# Nanobody mutations against a helical Phytoplasma effector

The target, an effector protein from Phytoplasma, presents a helical surface where phenylalanines lie among lysine, glutamate and glutamine side chains. A binder must cover the aromatic rings without stranding their polar neighbors. All structures and binding outcomes here are computational predictions, not measurements.

Target sequence: MVYAGQVYSEIKKTDSSEQLFDSSETKIEFLRSKIDDLSRKRNSILKEINRIEETLSFHLKIRSKKNPNVSERNSSFLKFQISFLKEKKSFLKKNLEQINLEQIDLEIQLRKKIYSLKK

Starting nanobody (VHH): QVQLVESGGGLVQAGGSLRLSCAVSGRHLIIAPAGWFRQAPGKEREFVAGIPLRSGKTYVADSAKGRFTISRDNAKNSVYLQMDSLKPEDTALYYCAAMTMRPYTVEVGLDGFQYWGQGTQVTVSS

In silico complex, binder last:
């Protein structure tokens, strides 16, 4: 069994300038990793929003067709599910907004850290 | 573990009323839009009523319109089905079901519901 948390308990800070440079490079790598994680989450949410939009478009296309079985197009079950998909899309869009705001913040932090190293 | 628990079923005379309840078992609730379904012997499971999570709008199957009312109590994380003017053809096993707001669940139809209760029997005598 590997001790996953053992490295955390043994992390030690030093005052050496070489350790400070390593810490700065580690911070940059950490920020880049977090931004990459957010990008993956954004893409996953966008993919799901696209699937919801395709599903909604399909059901709206069925409702607009001239079809002897109009009752299927207007069934309460279908209307309920369309309402759910719209609510889910709205929820996912709010999550996307949160991810965008967090990424902007991290990108600003990253840019400032990189600039400070060039000085 | 998340489970839906139905209650309130039983035997009732035609014209009578029953109130079904559906509660989430456990402390962490991710209840999304919820609905009631029913299955009579030899028939497919069918939609009865649904209530979205955030909207107050409700949806009731044509066979139950004017007789059944779905409602939600957010404080108790429970969904109710008030059934009035019951008929023998309402006899069925009634299920509570819920969808999830989590990603990757966009199925339509019965497959769009990730959580199902065990069901509560409603029997309407003539």
């Amino acid at each position: 069994m590997v001790y996953a948390g053992q490295v955390y308990s043994e992390i030690k800070k030093t005052d050496s300038s070489e350790q400070l440079f390593d810490s700065s490079e580690t911070k940059i790598e950490f920020l880049r990793s977090k931004i990459d994680d957010l990008s993956r989450k954004r893409n996953s949410i966008l993919k799901e929003i696209n699937r919801i939009e395709e599903t909604l478009s399909f059901h709206l296309k069925i409702r607009s067709k001239k079809n002897p079985n109009v009752s299927e197009r207007n069934s309460s079950f279908l209307k309920f599910q369309i309402s759910f998909l719209k609510e889910k899309k709205s929820f996912l869009k709010k999550n996307l907004e949160q991810i965008n705001l967090e990424q902007i913040d991290l990108e600003i932090q990253l840019r400032k850290k990189i600039y400070s190293l060039k000085k | 573990q998340v489970q839906l628990v139905e209650s309130g079923g039983g035997l009732v005379q035609a014209g009578g009323s029953l109130r079904l309840s559906c509660a989430v078992s456990g402390r962490h609730l991710i209840i999304a839009p919820a609905g009631w379904f029913r299955q009579a012997p030899g028939k497919e499971r069918e939609f009865v009523a649904g209530i979205p999570l955030r909207s107050g709008k409700t949806y009731v199957a044509d066979s139950a319109k004017g007789r059944f009312t779905i409602s939600r109590d957010n404080a108790k994380n429970s969904v109710y089905l008030q059934m009035d003017s019951l008929k023998p053809e309402d006899t069925a096993l009634y299920y509570c079901a819920a969808m999830t707001m989590r990603p990757y669940t966009v199925e339509v139809g019965l497959d769009g519901f990730q959580y199902w209760g065990q069901g509560t029997q409603v029997t309407v005598s003539s």

Numbering is sequential along each chain and follows no antibody scheme. Effector residues are marked "target", and all others belong to the nanobody. Each variant is built on and compared with the incumbent, the best design so far. Its mutations carry forward only if it becomes the incumbent.

## 1. G50→S and Y59→E

In CDR2, G50 grazes target F80, while Y59 lies against target K79, F80 and S83 and hydrogen-bonds to the serine. The variant ranks far lower, and no reliable binding geometry emerges. Trading an aromatic ring for a charge beside target F80 may be costly, but the serine could also contribute.

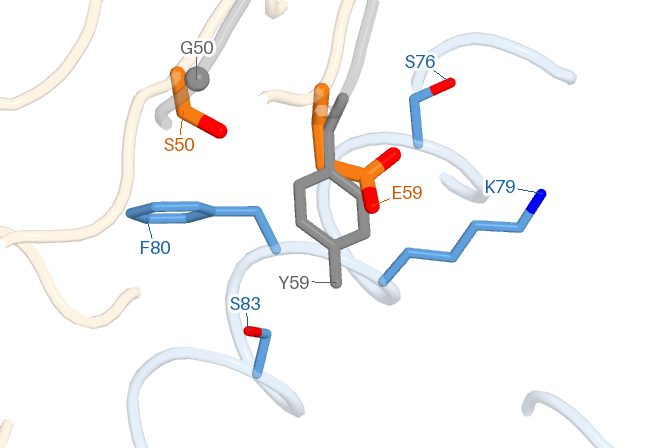
Y59→E and G50→S near target S76, K79, F80 and S83, with old side chains gray, new ones orange and target residues blue. In every panel, a dashed line is a polar contact in that particular model; the text follows the consensus of the predictions, so the two can differ.

## 2. V108→L

V108 in CDR3 rests on target H59. Lengthening it leaves predicted affinity essentially unchanged. Leucine meets target T55 and Q81 instead, and P52 loses target F80, suggesting an exchange of contacts without net gain.

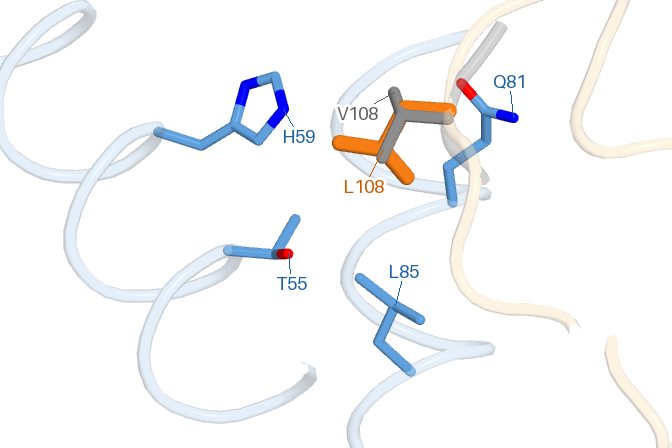
V108→L with target T55, H59, Q81 and L85.

## 3. G50→I and L53→Y

G50 is marginally in contact with target F80, and the L53 backbone hydrogen-bonds to target E87. The pair is predicted to bind more weakly. I50 reaches target F77 and F80, but Y53 finds no stable partner and the nanobody repositions. Framework F37 loses target F77, and F47 loses target S76 and F80. Although E46 gains a salt bridge to target R73, D62 approaches the like-charged target E72. Added bulk may displace the framework from the helix.

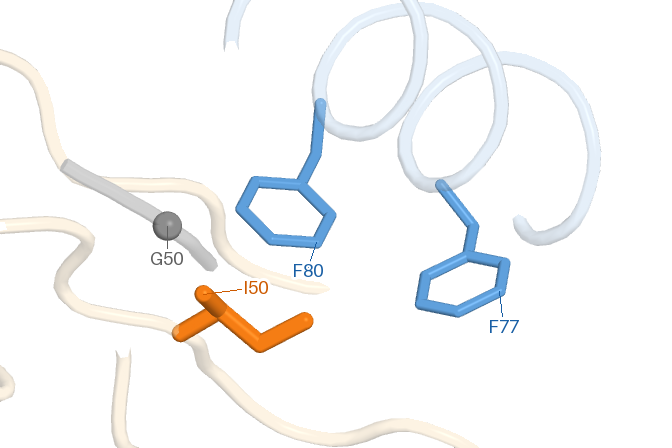
G50→I beside target F77 and F80.

## 4. A32→I and M99→L

A32 in CDR1 has no persistent contact, and M99 in CDR3 covers target F84. The variant ranks level with the incumbent. I32 remains unengaged, and leucine preserves the hydrophobic contact. Target K88 exchanges its hydrogen bonds with T105 for one with the T100 backbone, apparently at little cost.

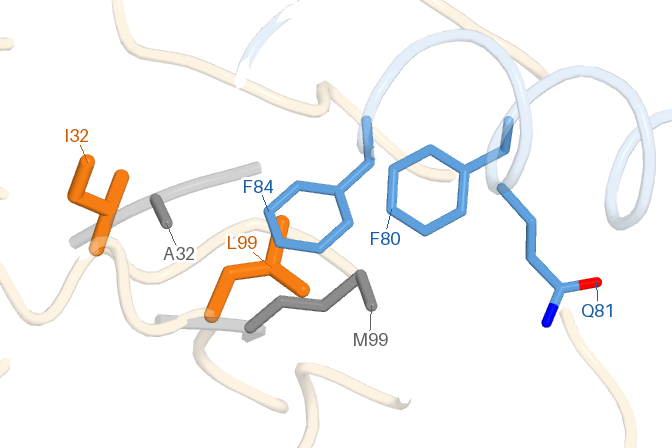
M99→L and A32→I near target F80, Q81 and F84.

## 5. P52→L

P52 in CDR2 contacts only target F80. This single mutation is expected to enhance affinity, and the variant becomes the incumbent. Leucine spans target F80, S83, F84 and E87, probably filling hydrophobic space that the compact proline ring leaves open. R54 also settles against target F91, and S55 gains a hydrogen bond to target E87 as the L53 backbone loses one.

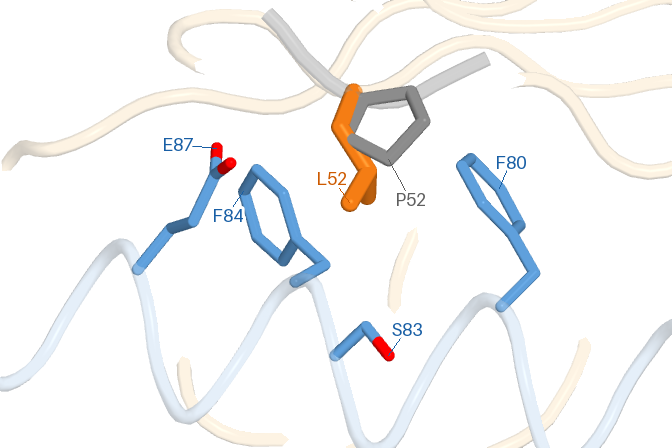
P52→L among target F80, S83, F84 and E87.

## 6. I30→R and F113→Y

I30 in CDR1 makes no lasting contact, whereas F113 in CDR3 lies against target F77 and F80. The variant is equivalent by the score. R30 stays unengaged, and Y113 retains only target F77. The added charge and hydroxyl find no partners, which may explain the lack of benefit.

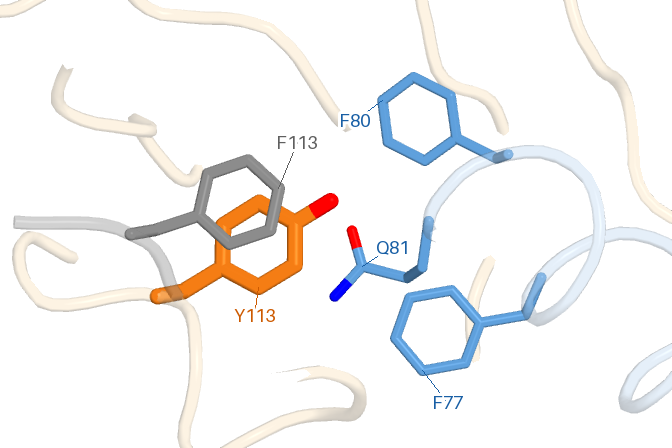
F113→Y near target F77, F80 and Q81.

## 7. T105→N and L110→I

In CDR3, the T105 backbone hydrogen-bonds to target K88, and L110 contacts target F77. Predicted binding is about the same. N105 keeps the bond, as is plausible for a main-chain interaction, while I110 merely brushes target F77 and Q81.

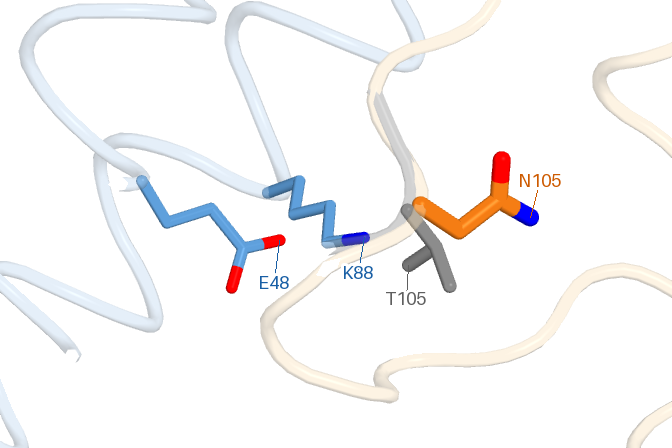
T105→N with target E48 and K88.

## 8. M101→F and P103→S

M101 sits against target F84, K88 and F91, and P103 skims target S44 and E48. The variant is superior by the score and replaces the incumbent. F101 keeps the methionine's partners and adds target E87. The S103 backbone bonds to target K88 in place of R102, while L53 gains target F84 and R54 leaves target F91. An aromatic ring may suit the target's phenylalanines, and removing proline may free the loop, but these effects are not separated.

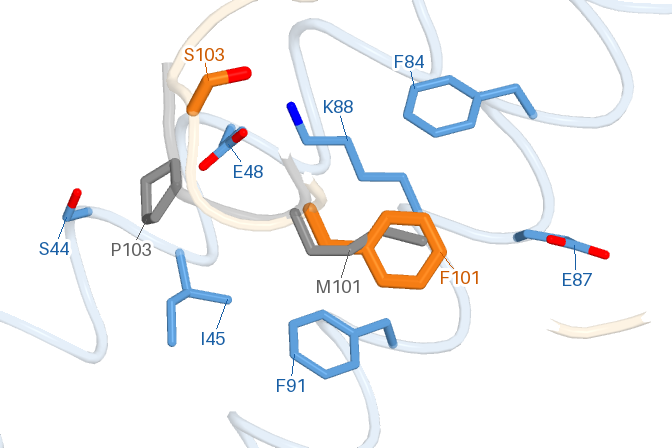
M101→F and P103→S near target E48, F84, E87, K88 and F91.

## 9. I51→T and G112→N

I51 lightly touches target F80, as G112 does target Q81. The variant ranks lower. T51 remains peripheral, and N112 hydrogen-bonds to target Q81. L53 loses target F84 and M99 loses target F80, although P33 picks up both rings. The contacts give no clear explanation, but CDR3 may depend on glycine's flexibility at 112.

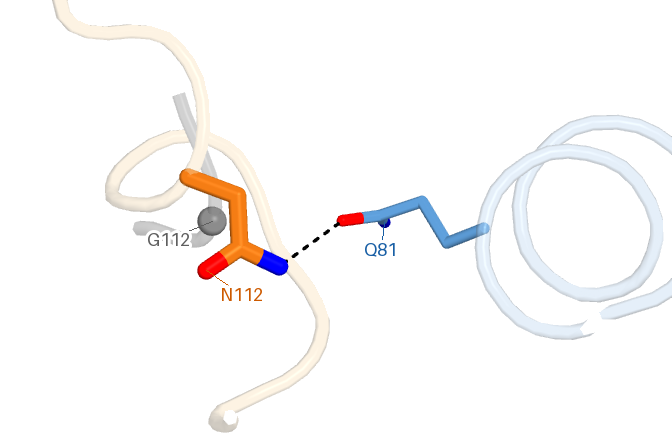
G112→N beside target Q81.

## 10. Y59→N and L110→Y

Y59 covers target K79 and F80 and hydrogen-bonds to target S83, while L110 meets target F77. Together, the mutations are expected to reduce affinity. Y110 still contacts target F77, but N59 keeps only target F80. As in variant 1, removing the tyrosine is a plausible cause, though neither variant isolates it.

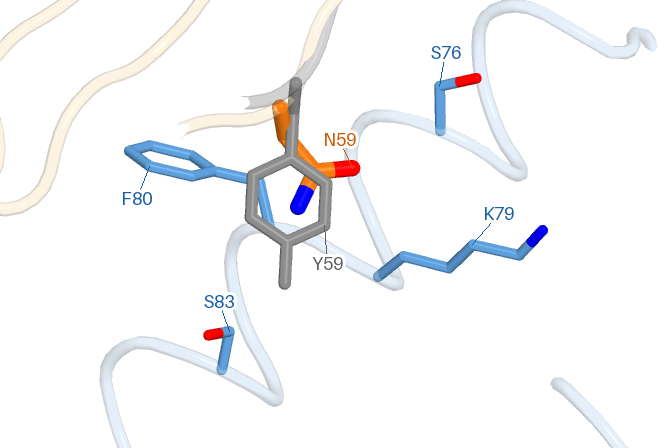
Y59→N with target S76, K79, F80 and S83.

## 11. L52→M and G109→A

L52 spans target F80, S83, F84 and E87, and the G109 backbone bonds to target Q81. The variant is predicted to bind much more weakly. Methionine keeps leucine's partners, but A109 disengages and the binding orientation changes. Hydrogen bonds from S55 to target E87 and from S103 to target K88 also disappear. The lost polar contacts may account for the decline, and either mutation could trigger it.

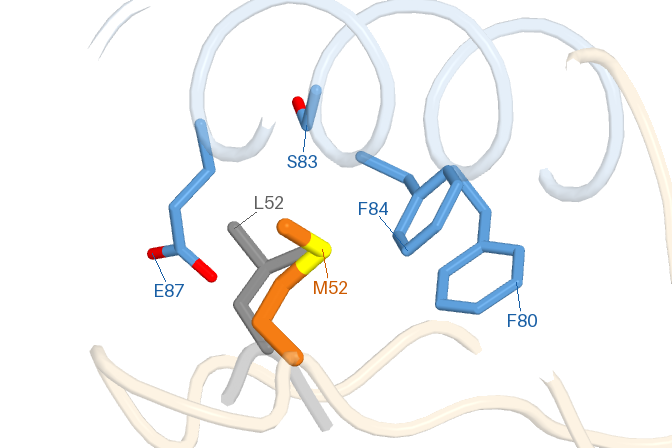
L52→M among target F80, S83, F84 and E87.

## 12. L52→W and S103→Y

L52 sits by target F80 and F84, and the S103 backbone bonds to target K88. The result is markedly inferior by the score, with no credible docked arrangement. One or both large rings probably exceed the available space.

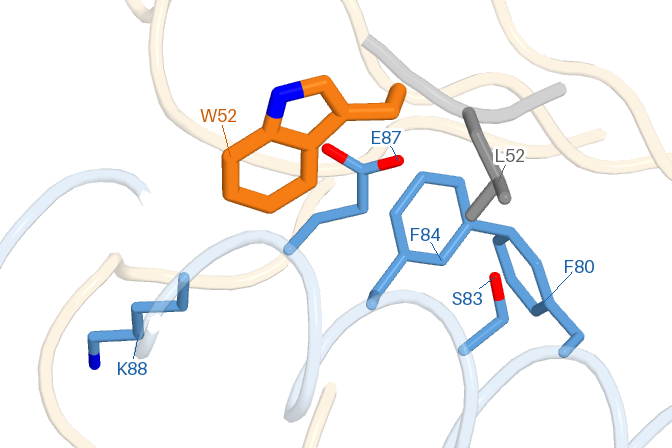
L52→W near target F80, S83, F84, E87 and K88.

## 13. G112→D

G112 only grazes target Q81. With aspartate here, the design ranks lower. D112 makes no stable contact, F101 loses target F84 and E87, and L53 loses target F84. Together with variant 9, this suggests that these side chains at 112 disturb packing elsewhere, perhaps by reshaping CDR3.

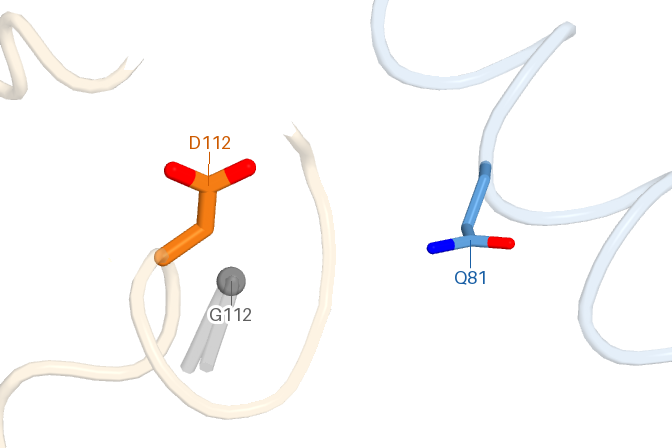
G112→D beside target Q81.

## 14. P33→A and Y104→T

In the incumbent, P33 of CDR1 has no consistent contact, and Y104 leans on target R51. The variant is predicted to bind more tightly and becomes the incumbent. A33 contacts target F80 and F84, and A32 joins it on the latter, while T104 only skims target E48 and K88. R54 loses its backbone bond to target E87 but also moves away from the like-charged target K94. Closer seating of CDR1 may explain the gain, although neither mutation is tested alone.

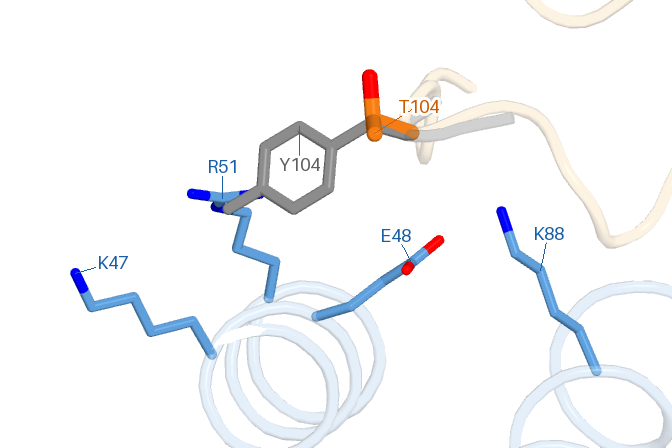
Y104→T near target K47, E48, R51 and K88.

## 15. V106→T

V106 in CDR3 contacts target R51 and I52. No appreciable change in affinity is expected. The similarly shaped threonine keeps target I52 and gives up target R51, with a new backbone hydrogen bond to target T55 possibly compensating.

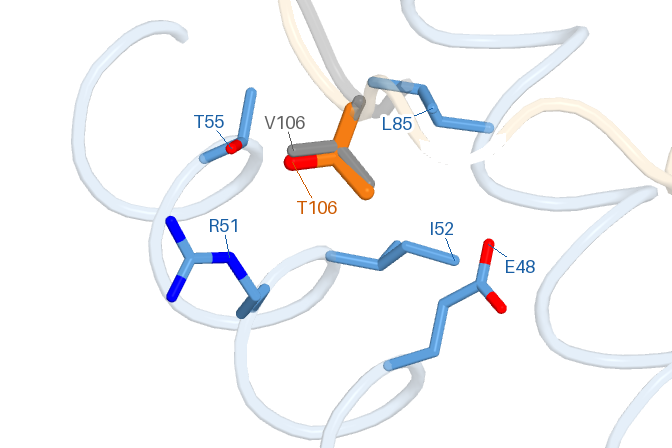
V106→T with target E48, R51, I52, T55 and L85.

## 16. A34→V and G109→S

A34 lies at the fringe of target F80, and the G109 backbone bonds to target Q81. The ranking hardly moves. V34 stays peripheral and S109 preserves the bond, though T105 loses its bond to target K88. Glycine thus appears dispensable at 109, so the decline in variant 11 is unlikely to reflect side-chain size there alone.

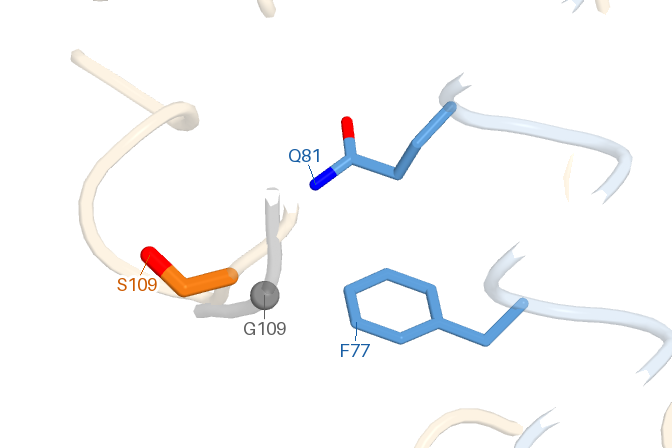
G109→S near target F77 and Q81.

## 17. T105→S and F113→L

The T105 backbone bonds to target K88, and F113 contacts target F77 and F80. Predicted binding is comparable to the incumbent's. S105 barely reaches the lysine, and L113 keeps only target F77. Other residues covering target K88 and F80 probably buffer these losses.

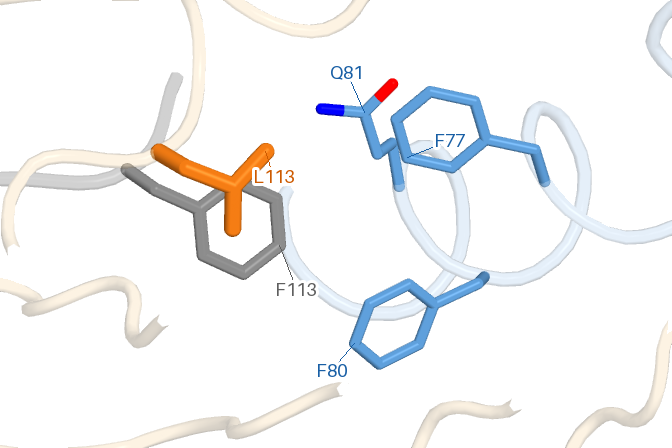
F113→L with target F77, F80 and Q81.

## Final design and site requirements

The best design is variant 14, carrying P33→A, P52→L, M101→F, P103→S and Y104→T. It ranks far higher than the starting nanobody, and its interface is predicted with moderate confidence.

Final sequence: QVQLVESGGGLVQAGGSLRLSCAVSGRHLIIAAAGWFRQAPGKEREFVAGILLRSGKTYVADSAKGRFTISRDNAKNSVYLQMDSLKPEDTALYYCAAMTFRSTTVEVGLDGFQYWGQGTQVTVSS

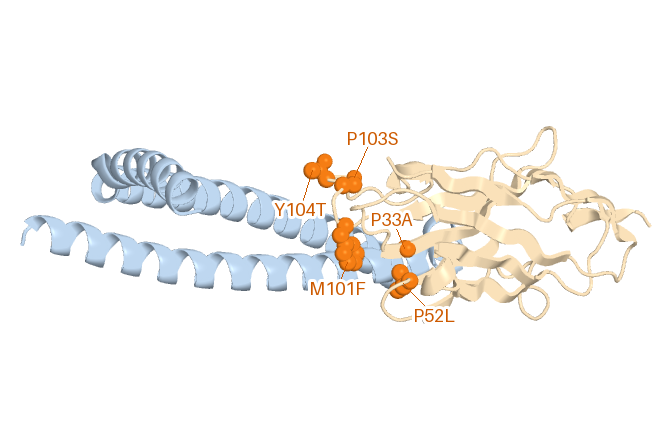
The final complex, with the target pale blue, the nanobody pale orange and side chains that differ from the start as orange spheres.

The predictions favor fitted hydrophobic coverage of target F77, F80, F84 and F91. Leucine at 52 has the most direct support, reaching both target F80 and F84. Phenylalanine at 101 and alanine at 33 extend this coverage, though each arrives with a second mutation. Framework F37 and F47, with L110 and F113, cover target F77, and methionine or leucine at 99 suits target F84.

Around this core, the favored design keeps Y59 hydrogen-bonded to target S83 and S55 to target E87. Backbone bonds join V60 to target S76, G109 to target Q81, and S103 and T105 to target K88. Positions 105, 106, 108 and 113 tolerate the modest substitutions tried, without predicted gain.

The predictions argue against replacing G112, especially with aspartate. Less certainly, because the mutations are paired, they disfavor replacing G50, shortening Y59 to a polar or acidic residue, combining M52 with A109, and placing large aromatics at both 52 and 103.